Mutations in a minibinder against a YdeI/OmpD-associated family protein

Target, a YdeI/OmpD-associated family protein from Bacilli, or possibly one domain of it: MVHVEDLKQYLSKNGELLEKYNQLTFGYQKDWARYVYSAKRKETQEKRLLEMETVLGEGFKSMELYRQSKN

Starting minibinder, 75 residues: SVVRQWIDEAITILTTSTNEDEAIDAADDASYLAWKYLGDEDATTTITTTATTTTEKYRNYARILRRIRRKLDNQ

Predicted starting complex, target first:
């Protein structure tokens, strides 16, 4: 079990971002959950949640795709 | 490649940075990239059981990143 539902609960505060996350394939949803919750410190998890908000808000499906767009 | 650049940045931070927050983030990047590119084998668990200092721990994360880089370069 991955933390996909935890991400949906977090994003529920912003319906537009939750909808963008729900539109992702399950593979991308799991990739985000792993990226955020595999971090060992809560501070890092919180930073990664904010990164996810930025990346989804800009229309990218993953951190890797976002990094590709910046270079 | 963008993944190669991410790996190289993380290695640099893990081996040269004096900023603990940067090092922790780079170690967590290494954990994520190991899962994604090395598969379900959890090399990061071995890091925590074999390192005795924080500096040694970060160097072990850098070694894992070099393993990923070698794998990508051999494809």
């Amino acid at each position: 079990m991955v933390h996909v539902e935890d991400l949906k609960q977090y994003l529920s505060k912003n319906g537009e971002l939750l909808e963008k996350y729900n539109q992702l394939t399950f593979g991308y949803q799991k990739d985000w959950a792993r990226y955020v919750y595999s971090a060992k410190r809560k501070e890092t998890q919180e930073k990664r949640l904010l990164e996810m908000e930025t990346v989804l808000g800009e229309g990218f499906k993953s951190m890797e795709l976002y990094r590709q767009s910046k270079n | 490649s963008v993944v190669r650049q991410w790996i190289d940045e993380a290695i640099t931070i893990l081996t040269t940075s004096t900023n603990e927050d940067e090092a922790i983030d780079a170690a967590d990047d290494a954990s994520y990239l190991a899962w994604k590119y090395l598969g379900d084998e959890d090399a990061t668990t071995t890091i925590t059981t074999t390192a005795t200092t924080t500096t040694e721990k970060y160097r072990n994360y850098a070694r894992i990143l070099r393993r990923i880089r070698r794998k990508l370069d051999n494809q």

The target site was largely basic. Its helices presented Arg34, Arg48 and Arg67 alongside Tyr35, Thr44 and the acidic Asp31 and Glu64, while a loop supplied Ala39, Lys40 and Arg41. The starting binder met this surface mainly through helices 1 and 2.

All structures and binding outcomes were computed predictions, not measurements. Each variant was built from and compared with the incumbent, the best design so far, and its mutations were carried forward only where stated.

1. V2W+V3H enlarged two residues in binder helix 1, where Val2 had rested against target Arg67 and Gln68, and Val3 against Glu64. In silico, the pair lowered predicted affinity. Trp2 kept the valine's partners and added Glu64, but His3 found no stable contact, and binder Tyr37 lost its hydrogen bond to Glu64. The added bulk may have crowded this patch, though neither mutation was tested alone.

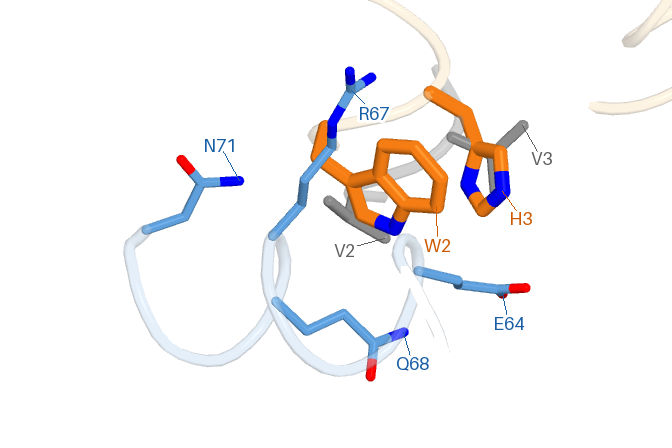
V2W+V3H near target Glu64, Arg67, Gln68 and Asn71, with old side chains in gray, new ones in orange and target residues in blue. Dashes in these pictures mark polar contacts in a single prediction; the discussion ignores those that don't recur across predictions.

2. D28N neutralized binder Asp28 in helix 2, which had touched target Ala39 and Thr44 and hydrogen-bonded to the Lys40 backbone. The variant's engagement with the target was predicted to fade. Asn28 retained only Ala39, and hydrogen bonds from binder Asp25 to Thr44 and binder Tyr61 to Lys40 also disappeared. A carboxylate probably suited this basic loop better than an amide.

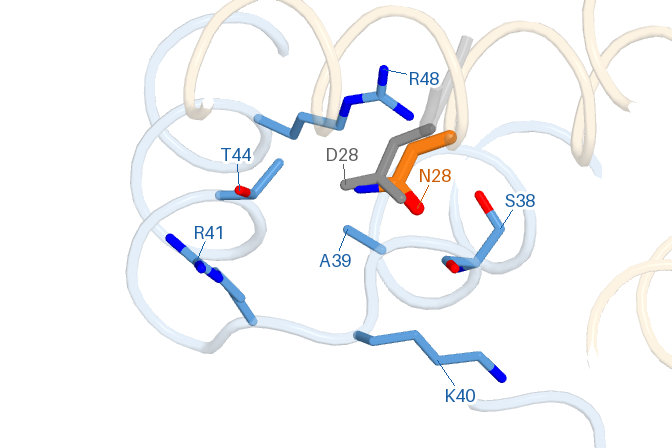
D28N beside target Ala39, Lys40, Arg41 and Thr44.

3. D29G removed the side chain of binder Asp29, which had formed a salt bridge from helix 2 to target Arg48. The computed outcome was a greatly destabilized complex. The binder could not be placed reliably on the target. Glycine offered Arg48 no side-chain partner, and its flexibility may also have loosened the helix.

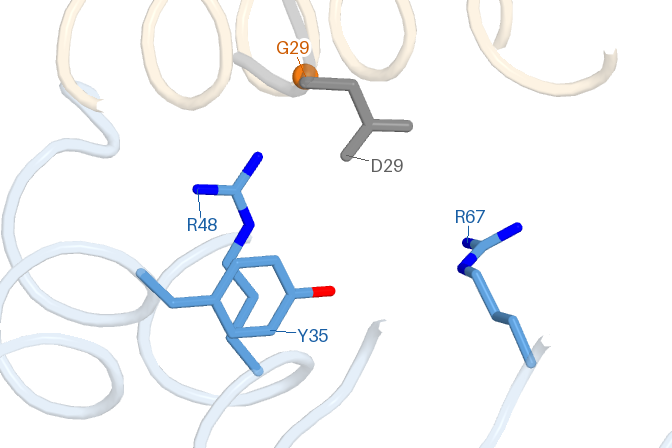
D29G with target Tyr35, Arg48 and Arg67.

4. V3T introduced a hydroxyl where binder Val3 had lain against target Glu64. In silico, it left expected affinity about the same, and Val3 was retained. Thr3 hydrogen-bonded to Glu64, which also gained contact with binder Trp6. Threonine resembles valine in shape, and the new bond may merely have replaced bonds to water.

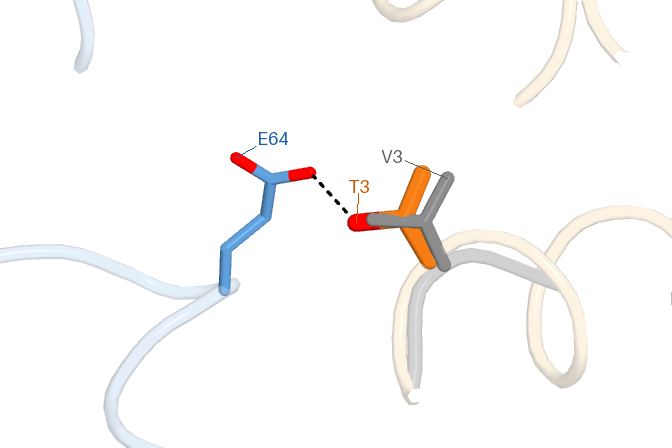
V3T beside target Glu64.

5. W6F+D28N shrank binder Trp6, which had leaned from helix 1 onto target Tyr35 and Arg67, and neutralized binder Asp28 beside Ala39, Lys40 and Thr44. Predicted engagement fell sharply. No dependable bound arrangement emerged. Because D28N alone had cost less, the smaller ring probably added to the damage, perhaps by covering less surface.

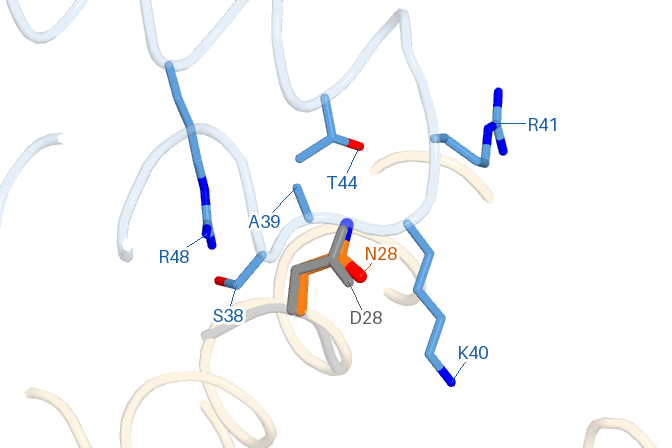
D28N in the double variant, superimposed on the incumbent's pose, with target Ala39, Lys40, Arg41 and Thr44.

6. K36Q removed the charge of binder Lys36, a helix 2 residue salt-bridged to target Asp31 and Glu64. The modelled outcome was a far less stable complex. The binder's position became too uncertain to assign contacts. A shorter, neutral glutamine presumably could not link the two acidic groups as lysine had.

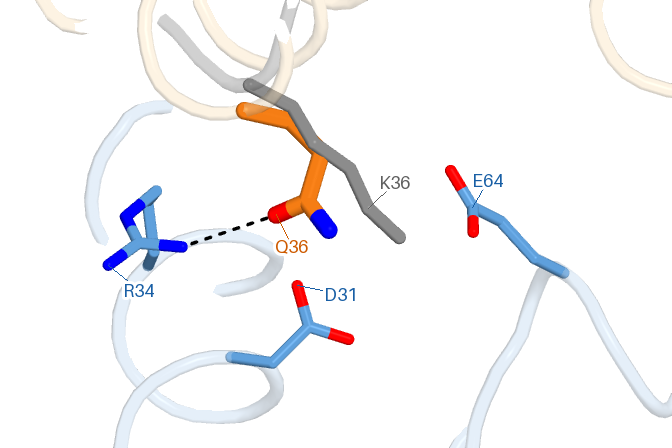
K36Q with target Asp31, Arg34 and Glu64.

7. D29Q+S31D moved a negative charge along binder helix 2, where Asp29 had paired with target Arg48 and Ser31 had lacked a regular partner. In silico, the pair raised predicted affinity, and the variant became the incumbent. Gln29 hydrogen-bonded to Arg48, and the binder's new Asp31 formed a salt bridge with target Arg34. Binder Trp6 traded target Tyr35 for Glu64, and packing against target Arg41 and Thr44 increased, while binder Asp25 and Tyr61 lost their respective links to Lys47 and Lys40. Engaging Arg34 without abandoning Arg48 plausibly helped, but the mutations' shares were not separated.

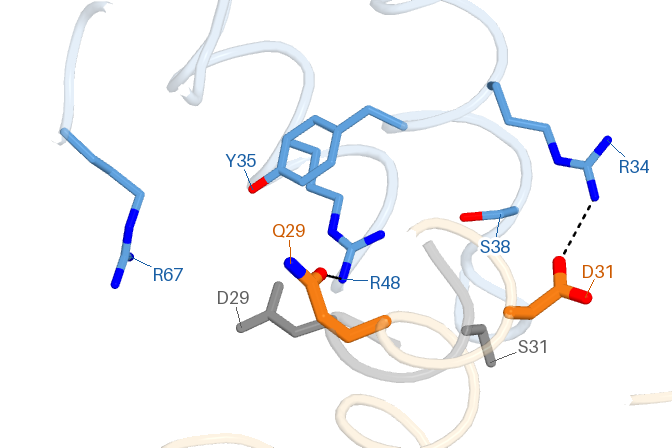
D29Q+S31D with target Arg34, Tyr35, Ser38 and Arg48.

8. D25L placed a hydrophobic side chain in helix 2, where binder Asp25 had made a salt bridge to target Arg41 and a hydrogen bond to Thr44. Engagement was expected to weaken. Leu25 still touched Thr44 but formed neither bond, and binder Trp6, Asp21 and Asp28 each lost some packing. Nonpolar contact apparently could not replace the carboxylate's interactions.

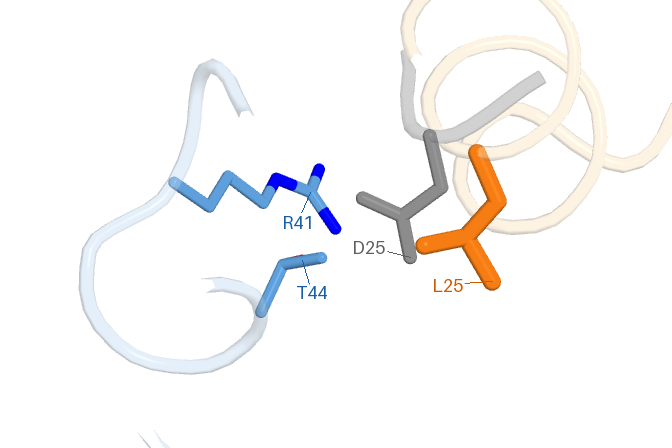
D25L beside target Arg41 and Thr44.

9. D28E lengthened binder Asp28, which in the incumbent nestled against target Ser38, Ala39 and Lys40, holding the lysine by a backbone hydrogen bond and a salt bridge. The predicted outcome was severe destabilization. No trustworthy placement of the binder was found. Together with D28N, this suggested that the target loop required both the charge and the short reach of aspartate.

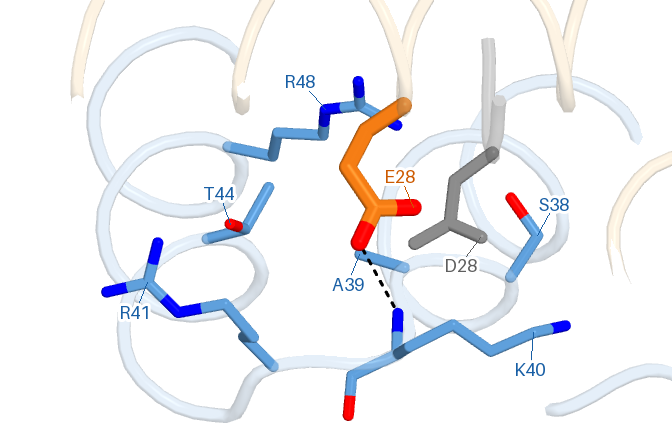
D28E with target Ser38, Ala39, Lys40 and Arg41.

10. A10P put proline into binder helix 1 at Ala10, which had made no lasting target contact. In silico, it raised expected affinity and was carried forward. Pro10 also stayed off the target, although binder Lys36 gained packing against target Glu64. Proline usually disrupts helices and may have adjusted this one, but the contacts did not clearly explain the gain.

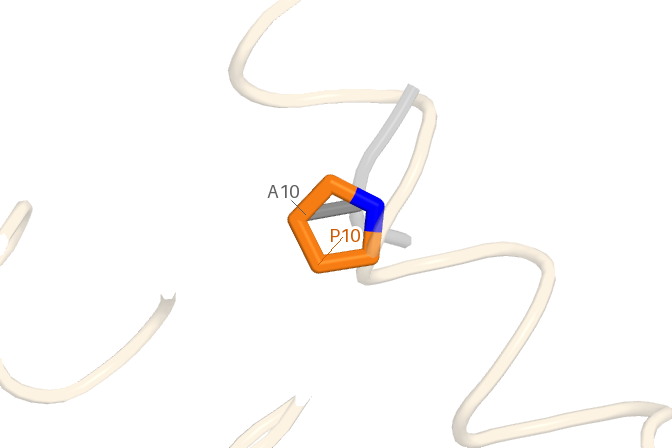
A10P, with no target residue near enough to draw.

11. L38G removed the side chain of binder Leu38, a loop residue just beyond helix 2 with no persistent target partner. Engagement was predicted to intensify, and this variant became the incumbent. Gly38 likewise had no partner, and the unchanged contacts offered no explanation. Glycine may have eased the turn out of the helix, since it tolerates backbone angles that strain other residues.

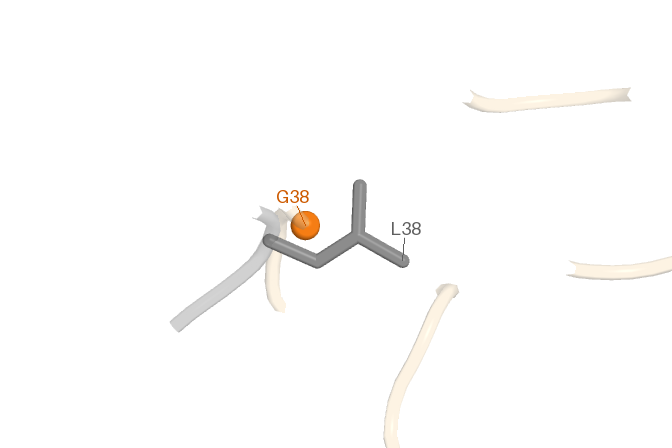
L38G, with no target residue close enough to appear.

12. D31P replaced the binder's Asp31, the salt-bridge partner of target Arg34. The computed outcome was a less stable complex. Pro31 only grazed target Ser38, and binder Asp21, Asp25 and Asp28 lost packing. New contacts, including a salt bridge from Asp25 to target Lys47, evidently did not compensate. The result fitted a useful role for the Arg34 bridge, although proline may also have distorted helix 2.

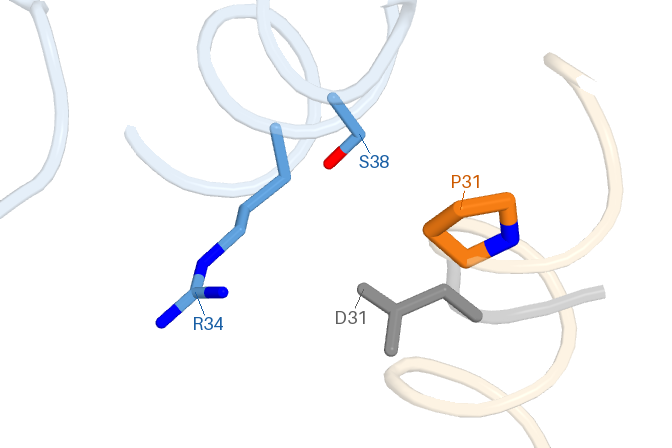
D31P beside target Arg34 and Ser38.

13. E9K reversed the charge of binder Glu9, which had formed a salt bridge from helix 1 to target Arg67. In silico, the mutation reduced predicted affinity. Lys9 made no consistent contact, while the remaining interface persisted. Loss of the charge pair was the simplest explanation.

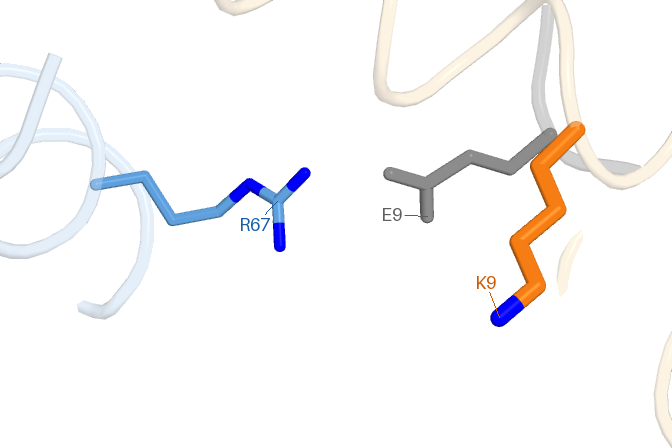
E9K beside target Arg67.

14. D21E+Y37H altered opposite ends of binder helix 2. Asp21 had been salt-bridged to target Arg41 and Tyr37 hydrogen-bonded to target Glu64, each also packing against its partner. Modelled engagement faded markedly. Glu21 preserved both interactions, whereas His37 kept the hydrogen bond without the packing, and binder Trp6 regained target Tyr35. The smaller ring may have mattered, but these modest changes neither explained so large a loss nor established which mutation caused it.

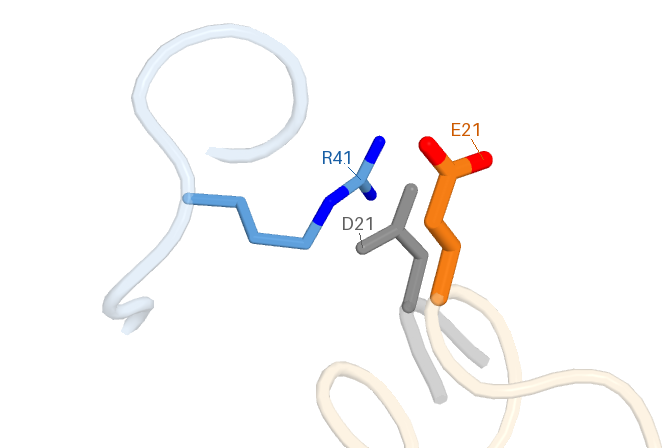
D21E in the double variant, beside target Arg41.

15. V2T+A51T placed threonines at binder Val2, which had contacted target Arg67, Gln68 and Asn71, and at binder Ala51, a loop residue without a steady partner. The predicted outcome was a destabilized complex. Thr2 only brushed Arg67 and Asn71, and Thr51 remained unengaged. Binder Gln29 lost its hydrogen bond to target Arg48, and binder Lys36 its bridge to Glu64. Poorer nonpolar packing at position 2 was a plausible cause, though A51T could not be excluded.

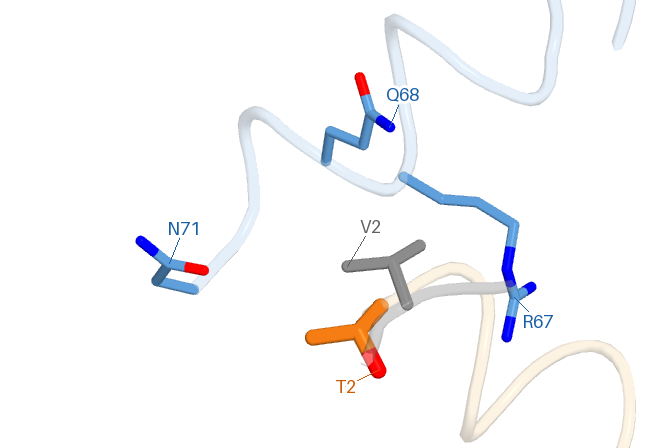
V2T in the double variant, with target Arg67, Gln68 and Asn71.

16. D25R reversed the charge of binder Asp25, the partner of target Arg41 and Thr44. In silico, expected affinity dropped steeply. Arg25 lost those interactions and lay near the positively charged target Lys47, while binder Asp21 and Asp28 lost packing. Repulsion probably explained why arginine cost more than neutral leucine had.

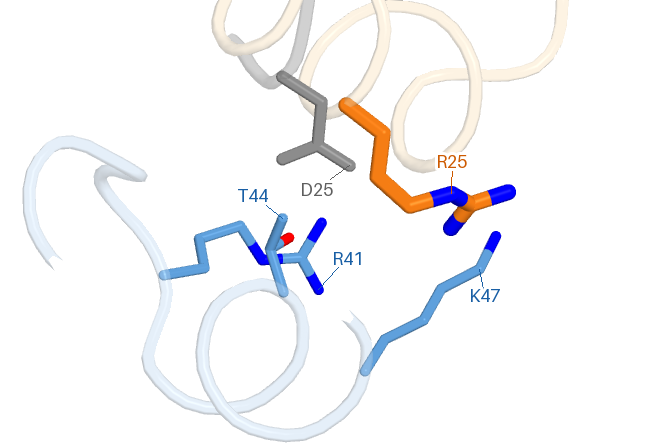
D25R with target Arg41, Thr44 and Lys47.

17. Y32F removed the hydroxyl of binder Tyr32 in helix 2, which had hydrogen-bonded to target Asp31 and lain against that residue, Arg34 and Tyr35. Engagement was predicted to weaken greatly. Phe32 retained Arg34 and Tyr35 but lost target Asp31 altogether, and packing by binder Val2, Trp6 and Asp28 diminished. The hydroxyl appeared to anchor the ring and perhaps to align the wider interface.

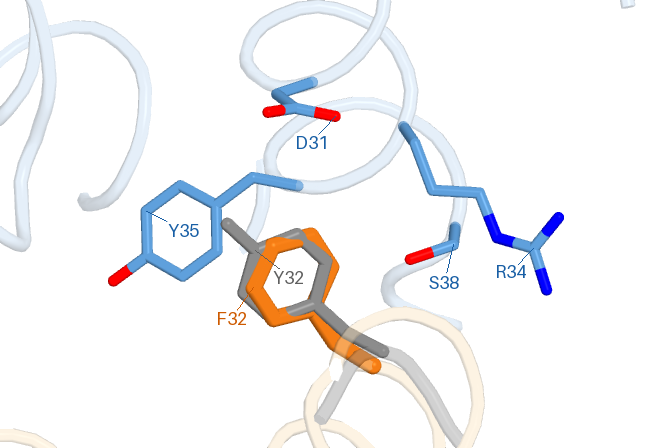
Y32F with target Asp31, Arg34, Tyr35 and Ser38.

18. I24P+Y32R changed two residues in binder helix 2: Ile24, which had rested on target Arg41, and Tyr32, which had contacted target Asp31, Arg34 and Tyr35. The computed outcome was a much less stable complex. No binding geometry could be assigned with confidence. Proline may have bent the helix, and arginine may have been repelled by target Arg34, but their effects were not separable.

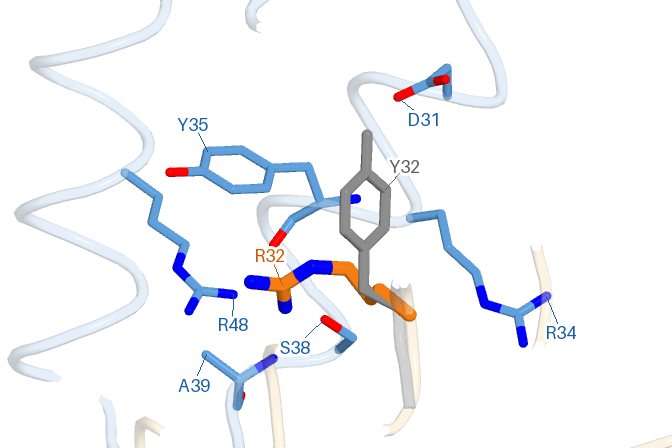
Y32R in the double variant, superimposed on the incumbent's pose, with target Asp31, Arg34 and Tyr35.

The best design was variant 11, which carried A10P+D29Q+S31D+L38G. It was predicted to bind far better than the starting design, and its interface was modelled with confidence.

Final sequence: SVVRQWIDEPITILTTSTNEDEAIDAADQADYLAWKYGGDEDATTTITTTATTTTEKYRNYARILRRIRRKLDNQ

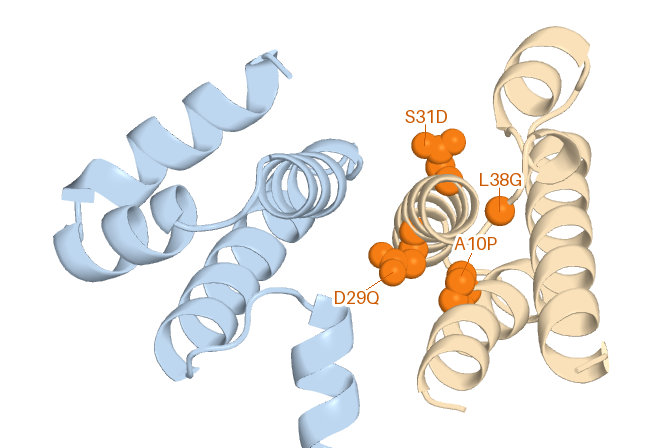
The final complex, with the target in pale blue, the binder in pale orange and side chains that differ from the start as orange spheres.

Overall, the predictions favored a binder whose helix 2 offered acidic side chains to the target's basic surface: Asp21 and Asp25 at Arg41, Asp28 at Lys40, and Asp31 at Arg34. Position 28 preferred aspartate over both asparagine and glutamate, whereas neutral Gln29 served target Arg48 when accompanied by S31D. The target's own acids were best met by binder Tyr32, with its hydroxyl on target Asp31, and by positive Lys36 between target Asp31 and Glu64, with binder Tyr37 alongside. On helix 1, the favored design surrounded target Arg67 with a small nonpolar Val2, a large aromatic Trp6 and an acidic Glu9.

The predictions argued against reversing interface charges, neutralizing binder positions 25, 28 or 36, or removing the Tyr32 hydroxyl. Glycine and proline depended on location: Gly29 and Pro31 were disfavored in the main contact helix, while Pro10 and Gly38 were favored at positions without steady target contact.